# Mutations of a helical minibinder against an anti-sigma factor antagonist

## The covered surface

The binder covered two helical stretches of an anti-sigma factor antagonist from Streptomycetaceae, along with the loop residues following each. This surface combined aromatic and aliphatic side chains with a few charged ones. No binder described here was made or assayed, and all structures and binding effects are computational predictions.

Target sequence: MDDGAGPAPRDLCIAHTVHPGAYLLTLHGTADAHTTEGLEDDFGYATAYGPRLVVDLSALTHGDETLLGLLVHARRFHDVELVGPLTPRFQRRLETAGVTAWFTVHPTLAAALNR

Starting binder, 75 residues: MRTKEEILKELREKREKMHDRYKEELKEVLEKMEKASNEEAKRIFGKFIWRFYYSSDIKLREPFNEQLKAFRELQ

Predicted complex (target, then binder):
């Protein structure tokens, strides 16, 4: 055991914050098949808060199709807005899915929260 | 304005009208919510709603919409 601090490079950290007028989910790290299985629960928790959900993806280094599906499903319950910059790959995922116009992408968290 | 207990009463009434395949899941959810703090009950309900609409072939629009709104206002 040579890595008492051996964090997997595929870690995903998620924070929940209640702001006036918005519920905030902040994602940090990598959303892939290994890390996204539990992410549904975080979106589920957010469902009881609203109507505005802000998802901060500015520290997300990789986003997968599961994350995209969760963002799309969250629109059933919220006005969903994102905080960028998005990675070029995740931006392409939104474009390929034809949903770029469904999400306002703010350039900073401050911009999203001052709306 | 509405308390957790009032919202739970409404949900129990809705459960009685649901298709049998959903009744047992909702019963378990309601029992957990009853014993939980208001904040935890909101999280339990949010998870249920998320899964219900995700996994269901729902023809009816938002059968729990009023209860979701009430829980969002719960302190």
């Amino acid at each position: 055991m040579d890595d008492g601090a051996g964090p997997a490079p595929r870690d995903l950290c998620i924070a929940h914050t209640v702001h006036p007028g918005a519920y905030l989910l902040t994602l940090h790290g990598t959303a892939d098949a290994h890390t996204t299985e539990g992410l549904e629960d975080d979106f589920g928790y957010a469902t009881a808060y609203g109507p505005r959900l802000v998802v901060d993806l500015s520290a997300l280094t990789h986003g997968d199709e599961t994350l995209l599906g969760l963002l799309v499903h969250a629109r059933r319950f919220h006005d969903v807005e994102l905080v960028g910059p998005l990675t070029p790959r995740f931006q392409r995922r939104l474009e390929t899915a034809g949903v770029t116009a469904w999400f306002t992408v703010h350039p900073t968290l401050a911009a999203a929260l001052n709306r | 304005m509405r308390t957790k207990e009032e919202i739970l009463k409404e949900l129990r009434e809705k459960r009685e009208k649901m298709h049998d395949r959903y009744k047992e899941e909702l019963k378990e959810v309601l029992e957990k919510m009853e014993k939980a703090s208001n904040e935890e009950a909101k999280r339990i309900f949010g998870k249920f709603i998320w899964r219900f609409y995700y996994s269901s072939d729902i023809k009816l629009r938002e059968p729990f919409n009023e209860q979701l709104k009430a829980f969002r206002e719960l302190q």

On the target, one helical stretch ran from Glu40 to Thr47 and led into a loop containing Tyr49, while the other ran from Leu70 to Phe77. The binder faced them with its third and fourth helices. Each design was made by mutating the best binder so far, called the working design, and was compared with it.

## The loop around target Tyr49

Design 1, p.Leu68Phe + p.Arg72His, was a much poorer predicted binder and could not be placed reliably on the target. In the fourth helix, binder Leu68 had rested against target Thr47, while Arg72 had hydrogen-bonded to the backbone of target Thr47, Tyr49 and Phe77. Histidine probably lacked the reach and donors to replace arginine, although the bulkier Phe68 may also have interfered.

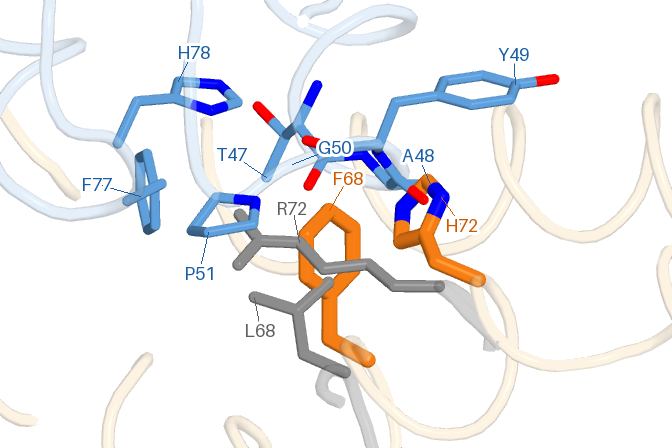
p.Leu68Phe + p.Arg72His overlaid on the earlier pose near target Thr47, Tyr49 and Phe77, with old side chains gray, new ones orange and target residues blue. Here and below, any dashes link polar atoms that lie close in one sampled model; a bond that most other predictions lack is treated as absent in the text.

With p.Glu39Ala + p.Arg51Gly, design 2 had far weaker predicted binding and no dependable bound arrangement. Alanine could not form the hydrogen bond from binder Glu39 to target Tyr49. Binder Arg51 had only grazed target Glu40, but glycine there may have destabilized the third helix.

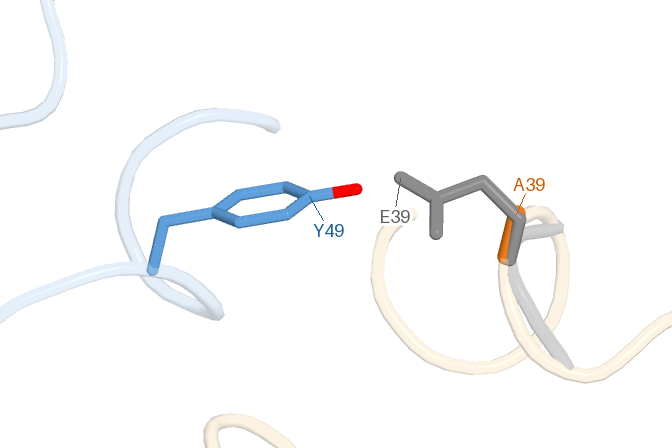
p.Glu39Ala overlaid on the earlier pose beside target Tyr49.

## The helix carrying target His73 and Arg76

In design 3, p.Tyr53Asp + p.Glu62Gln was predicted to be neutral. Binder Tyr53 had lain against target Arg76 and Phe77. Asp53 kept both contacts and added a salt bridge to Arg76 and a hydrogen bond to target His73, whereas binder position 62 lost its faint contact with Arg76. Elsewhere, binder Trp50 lost its backbone hydrogen bond to His73 and other contacts shifted, so gains and losses may have cancelled. The starting binder remained the working design.

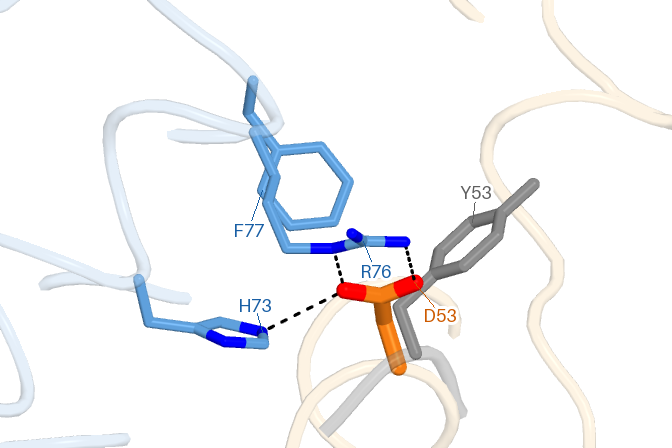
p.Tyr53Asp with target His73, Arg76 and Phe77.

Design 4, p.Trp50Phe + p.Tyr54Lys, was a better predicted binder. Binder Trp50 had sat between the two target helices, among Glu40, Phe43, Gly44, Leu70, His73, Ala74 and Phe77. Phe50 retained all these neighbors and the backbone hydrogen bond to His73, and Lys54 leaned on His73 as the tyrosine had. The unchanged contacts did not explain the gain, though the smaller ring may have fitted more easily and lysine may have suited the nearby target Glu40. Both mutations entered the working design.

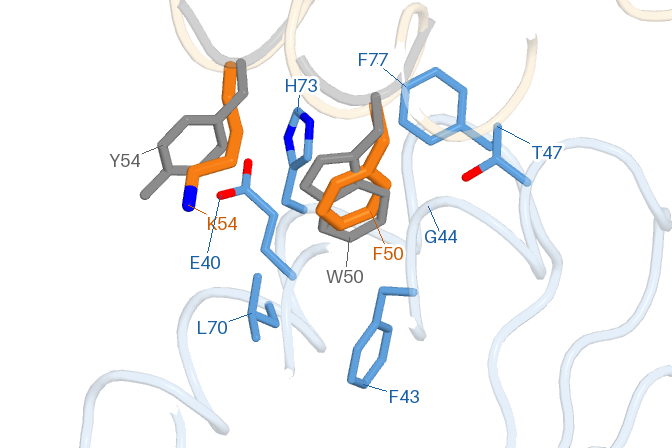
p.Trp50Phe + p.Tyr54Lys among target Glu40, Phe43, Leu70, His73 and Phe77.

## The edge formed by target Tyr45 and Tyr49

For design 5, p.Glu39Lys + p.Arg43Trp, the modelled interaction became much weaker, leaving the binder's position uncertain. Binder Glu39 had hydrogen-bonded to target Tyr49, and Arg43 had lain along target Tyr45. Either the charge reversal or the replacement of a flexible chain by a large, rigid ring could have disturbed this edge.

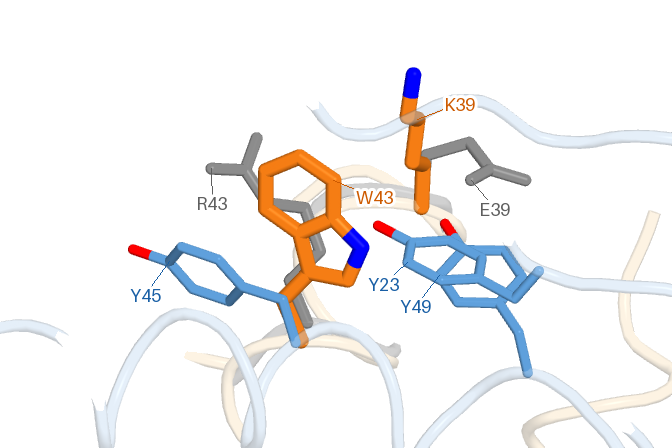
p.Glu39Lys + p.Arg43Trp overlaid on the earlier pose near target Tyr45 and Tyr49.

The pair p.Arg43Leu + p.Phe71Tyr in design 6 was predicted to be strongly deleterious. Leu43 kept the contact with target Tyr45 and also reached Tyr49, but binder Lys42 lost its own contact with Tyr49. In the fourth helix, Tyr71 gave up the light touch of Phe71 on target Ala48. These small shifts did not account for so large a loss.

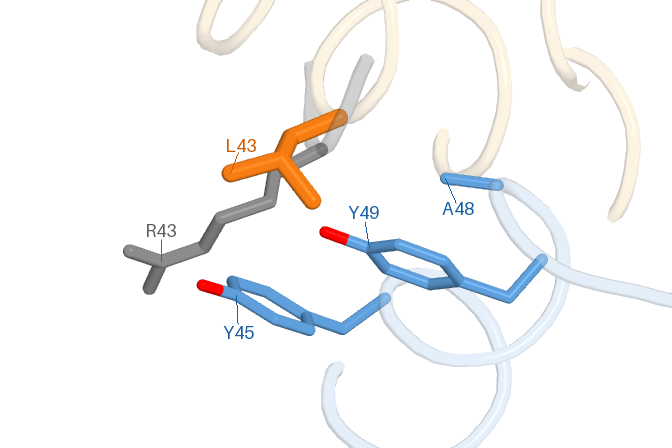
p.Arg43Leu with target Tyr45, Ala48 and Tyr49.

## The space between the target helices and its flanks

Design 7 carried p.Phe50Arg + p.Arg72Glu, and its predicted binding was far weaker, with no credible complex. The first mutation put a charge where binder Phe50 had occupied largely nonpolar surroundings. The second offered a carboxylate to target backbone groups that had been bonding with arginine. Either mismatch might have sufficed.

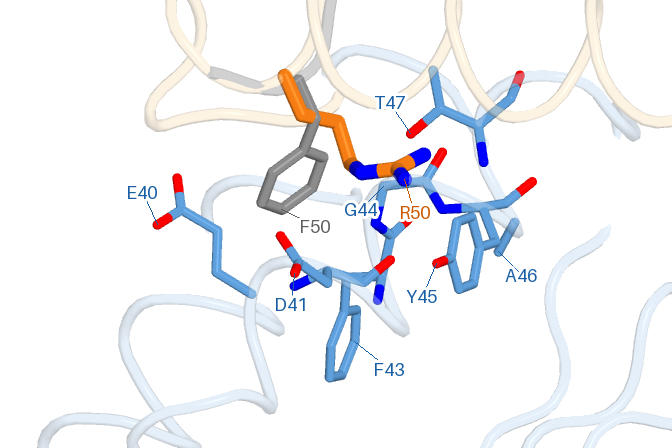
p.Phe50Arg overlaid on the earlier pose near target Glu40, Phe43, Gly44 and Thr47.

Design 8, p.Ile49Met + p.Lys54Asp, was a poorer predicted binder. Binder Ile49 had touched target Thr47 and Phe77, but Met49 reached only Phe77. Asp54 lost the lysine's contact with target His73, although binder Tyr53 now met that residue. A short, acidic side chain probably suited this spot near target Glu40 poorly.

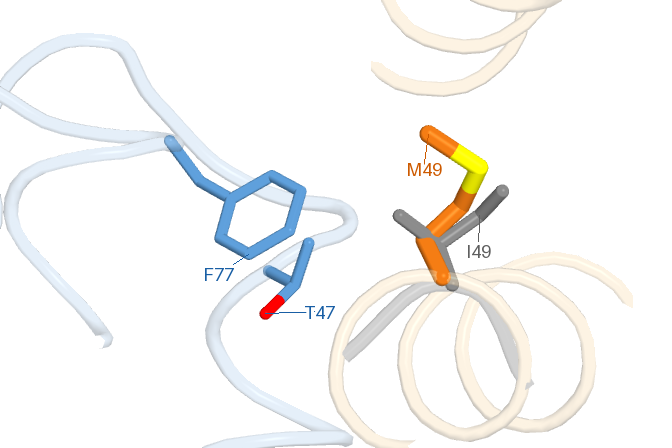
p.Ile49Met with target Thr47 and Phe77.

In design 9, p.Gly46Asn + p.Lys54Arg weakened the modelled interaction greatly, and no binding geometry could be trusted. Binder Gly46 had passed close to target Gly44, Thr47 and Ala48, where there may have been little room for a side chain. Arg54 preserved the charge of the lysine beside target His73, making crowding at position 46 the likelier, though unproven, cause.

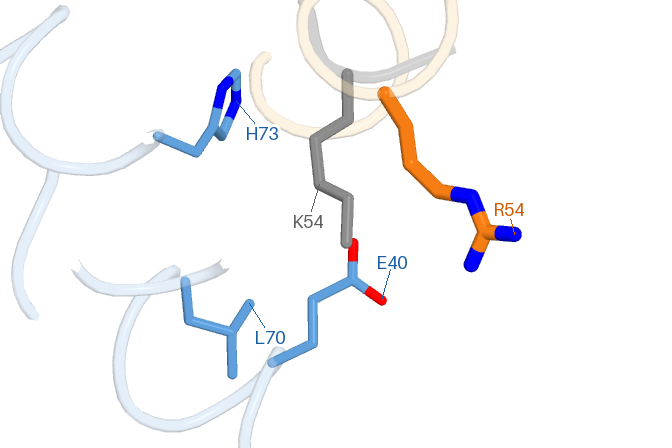
p.Lys54Arg overlaid on the earlier pose near target Glu40, Leu70 and His73.

Design 10 combined p.Tyr53Leu + p.Arg72Met and was a far poorer predicted binder, again without a reliable placement. Leucine removed the binder's aromatic ring beside target Arg76 and Phe77. Methionine kept much of arginine's length but could not supply its hydrogen bonds to the target backbone, which suggested that a long side chain alone was insufficient at position 72.

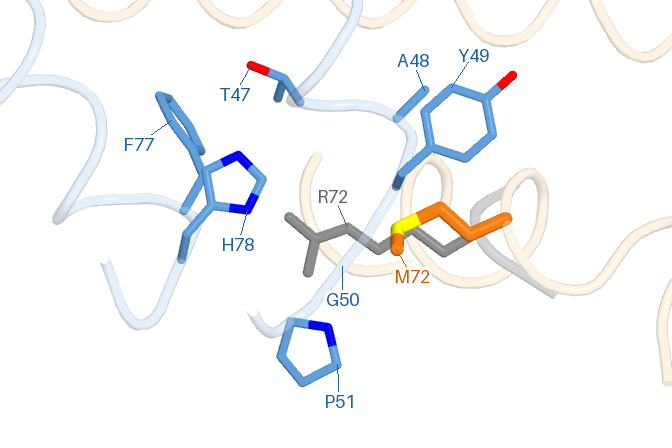
p.Arg72Met overlaid on the earlier pose near target Thr47, Ala48, Tyr49, Gly50 and Phe77.

With p.Lys47Ser + p.Tyr53Lys in design 11, predicted binding was weaker. Binder Lys47 had stretched across target Asp41, Gly44 and Tyr45 and formed a salt bridge with Asp41. Ser47 retained only the hydrogen bond between its backbone and that of Gly44. Lys53 merely brushed target His73 and Arg76, and binder Arg61 came close to the like-charged Arg76. Lost contacts and repulsion may both have contributed. Design 4 remained the working design.

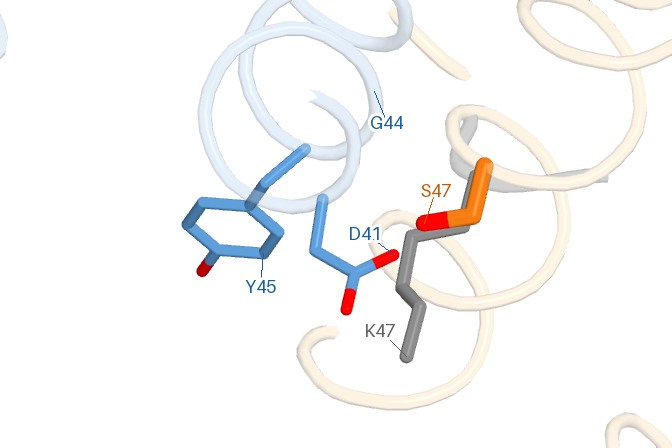
p.Lys47Ser with target Asp41, Gly44 and Tyr45.

## The rim from target Tyr49 to Glu40

The pair p.Glu39Gln + p.Ile49Thr in design 12 was predicted to be beneficial. Gln39 kept the hydrogen bond to target Tyr49 without the negative charge. The smaller Thr49 lost contact with target Thr47 and only skimmed Phe77. Meanwhile, binder Lys42 and Leu68 gained contacts with target Ala48, and binder Glu62 settled against target Arg76. The binder may therefore have seated more closely, although neither mutation could be credited alone. This became the working design.

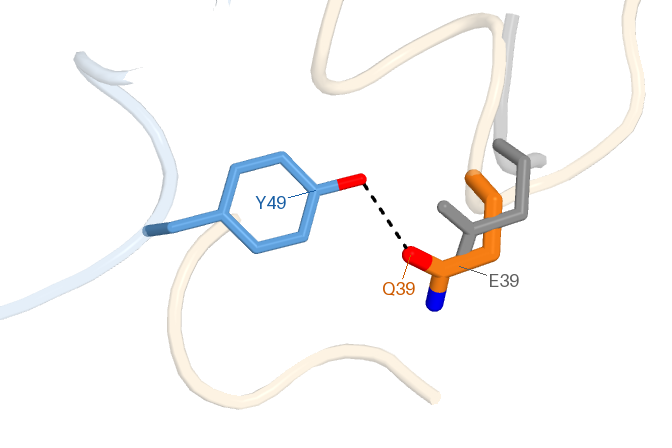
p.Glu39Gln beside target Tyr49.

Design 13, p.Lys42Arg + p.Asn65Met, had much weaker predicted binding. Arg42 kept the lysine's contacts with target Ala48 and Tyr49, and Met65 reached target Phe77, where Asn65 had made no lasting contact. However, target Arg76 lost its salt bridge and packing with binder Glu62, as well as its backbone hydrogen bond with binder Tyr53. The new nonpolar contact may have come at the expense of these interactions.

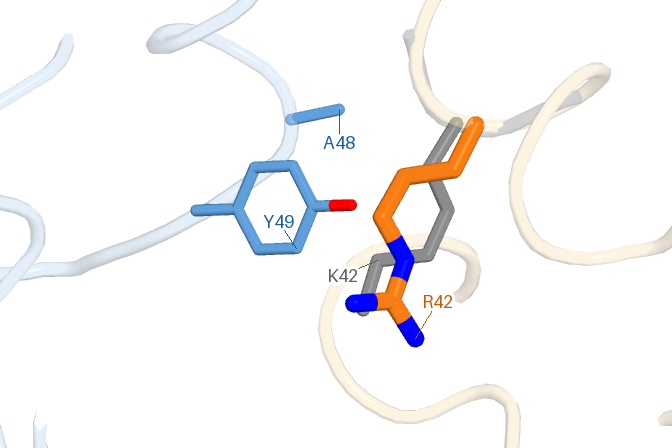
p.Lys42Arg with target Ala48 and Tyr49.

For design 14, p.Gln39Glu + p.Lys54Asp, the modelled interaction was far weaker and the complex poorly defined. In the working design, binder Lys54 formed a salt bridge with target Glu40 besides touching His73, so aspartate probably exchanged attraction for repulsion. Glu39 had bonded to target Tyr49 in earlier designs, making its return the less obvious cause.

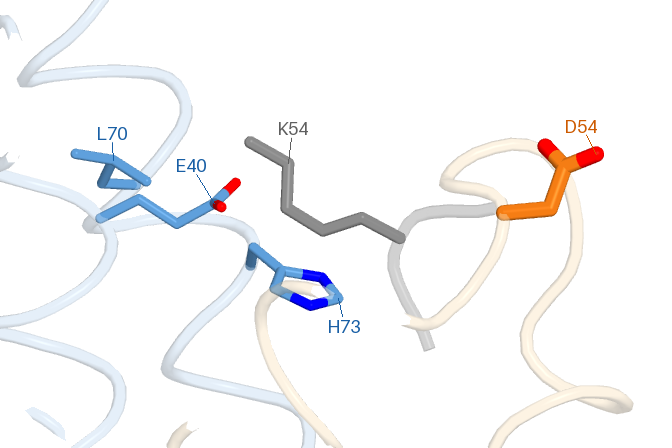
p.Lys54Asp overlaid on the earlier pose near target Glu40, Leu70 and His73.

Design 15, p.Lys54Asp + p.Asn65Met, was a much poorer predicted binder with no convincing bound orientation. It again removed the positive partner of target Glu40, this time while enlarging a binder residue that had no regular target contact. Both mutations had appeared in weaker predicted binders before, and their shares could not be separated.

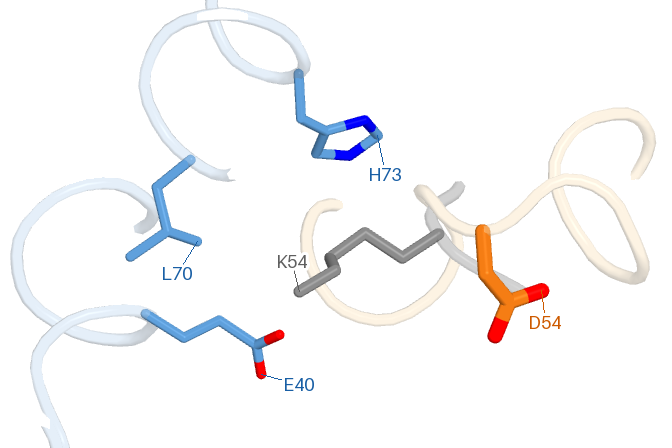
p.Lys54Asp overlaid on the earlier pose, with target Glu40, Leu70 and His73 drawn.

In design 16, p.Lys42Arg + p.Arg72Tyr was predicted to be highly deleterious, and the binder could not be positioned with any certainty. Binder Lys42 had lain against target Ala48 and Tyr49, while Arg72 had hydrogen-bonded to the backbone of target Thr47 and Phe77. Arg42 had been compatible with a defined complex in design 13, so suspicion fell mainly on the rigid tyrosine, which was unlikely to reproduce those bonds.

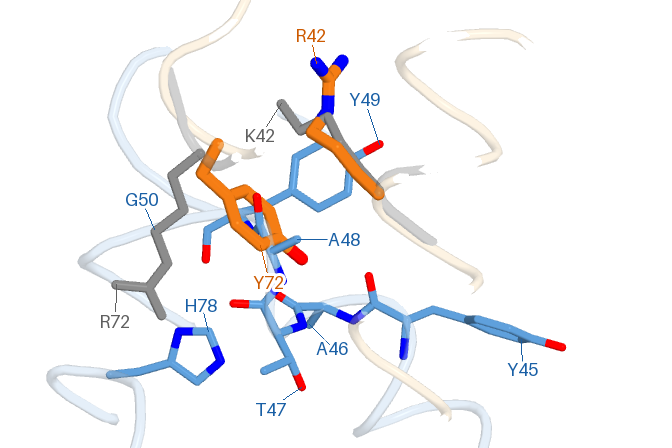
p.Lys42Arg + p.Arg72Tyr overlaid on the earlier pose near target Thr47, Ala48, Tyr49 and Gly50.

## The whole interface

Design 12 was the best overall, carrying p.Glu39Gln + p.Ile49Thr + p.Trp50Phe + p.Tyr54Lys relative to the start. Its predicted binding was far stronger than that of the starting binder, and its interface was modelled with confidence.

Final binder: MRTKEEILKELREKREKMHDRYKEELKEVLEKMEKASNQEAKRIFGKFTFRFYKSSDIKLREPFNEQLKAFRELQ

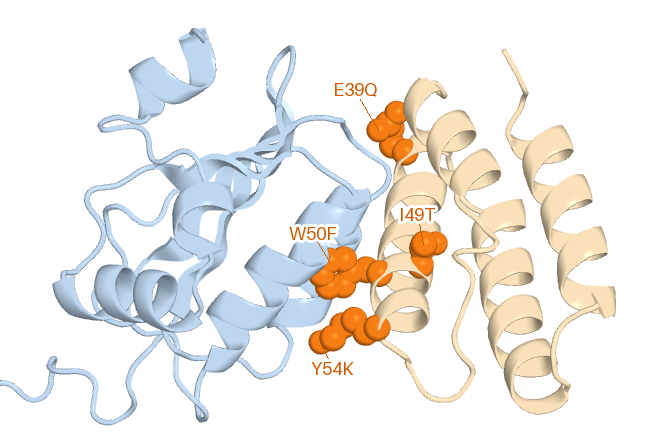
The whole final complex, with the target pale blue, the binder pale orange and the side chains that differ from the start as orange spheres.

Because mutations came in pairs, the preferences at individual positions remained inferences. The predictions favored an aromatic residue at binder position 50, between the target helices, with phenylalanine in the best design. They also favored arginine at position 72 to bond with the target backbone. Every design that replaced it, whether with histidine, glutamate, methionine or tyrosine, lost a defined complex.

Around these anchors, the predictions favored complementary charges: binder Lys47 for target Asp41, Lys54 for target Glu40 and Glu62 for target Arg76. At the edge, they favored a hydrogen-bonding glutamine at binder position 39 for target Tyr49, with the long chains of binder Lys42 and Arg43 against the target's tyrosines and Leu68 against target Thr47 and Ala48. Binder position 53 accommodated tyrosine or aspartate beside target Arg76, and the small threonine was sufficient at position 49.

The predictions argued against a charge at binder position 50, an acid at 54, a short side chain at 47 and a positive one at 53. More tentatively, they favored keeping the glycines out of the middle of the third helix except at position 46, where space appeared tight, and avoiding methionine at 65, whose extra contact came with the loss of the bonds to target Arg76.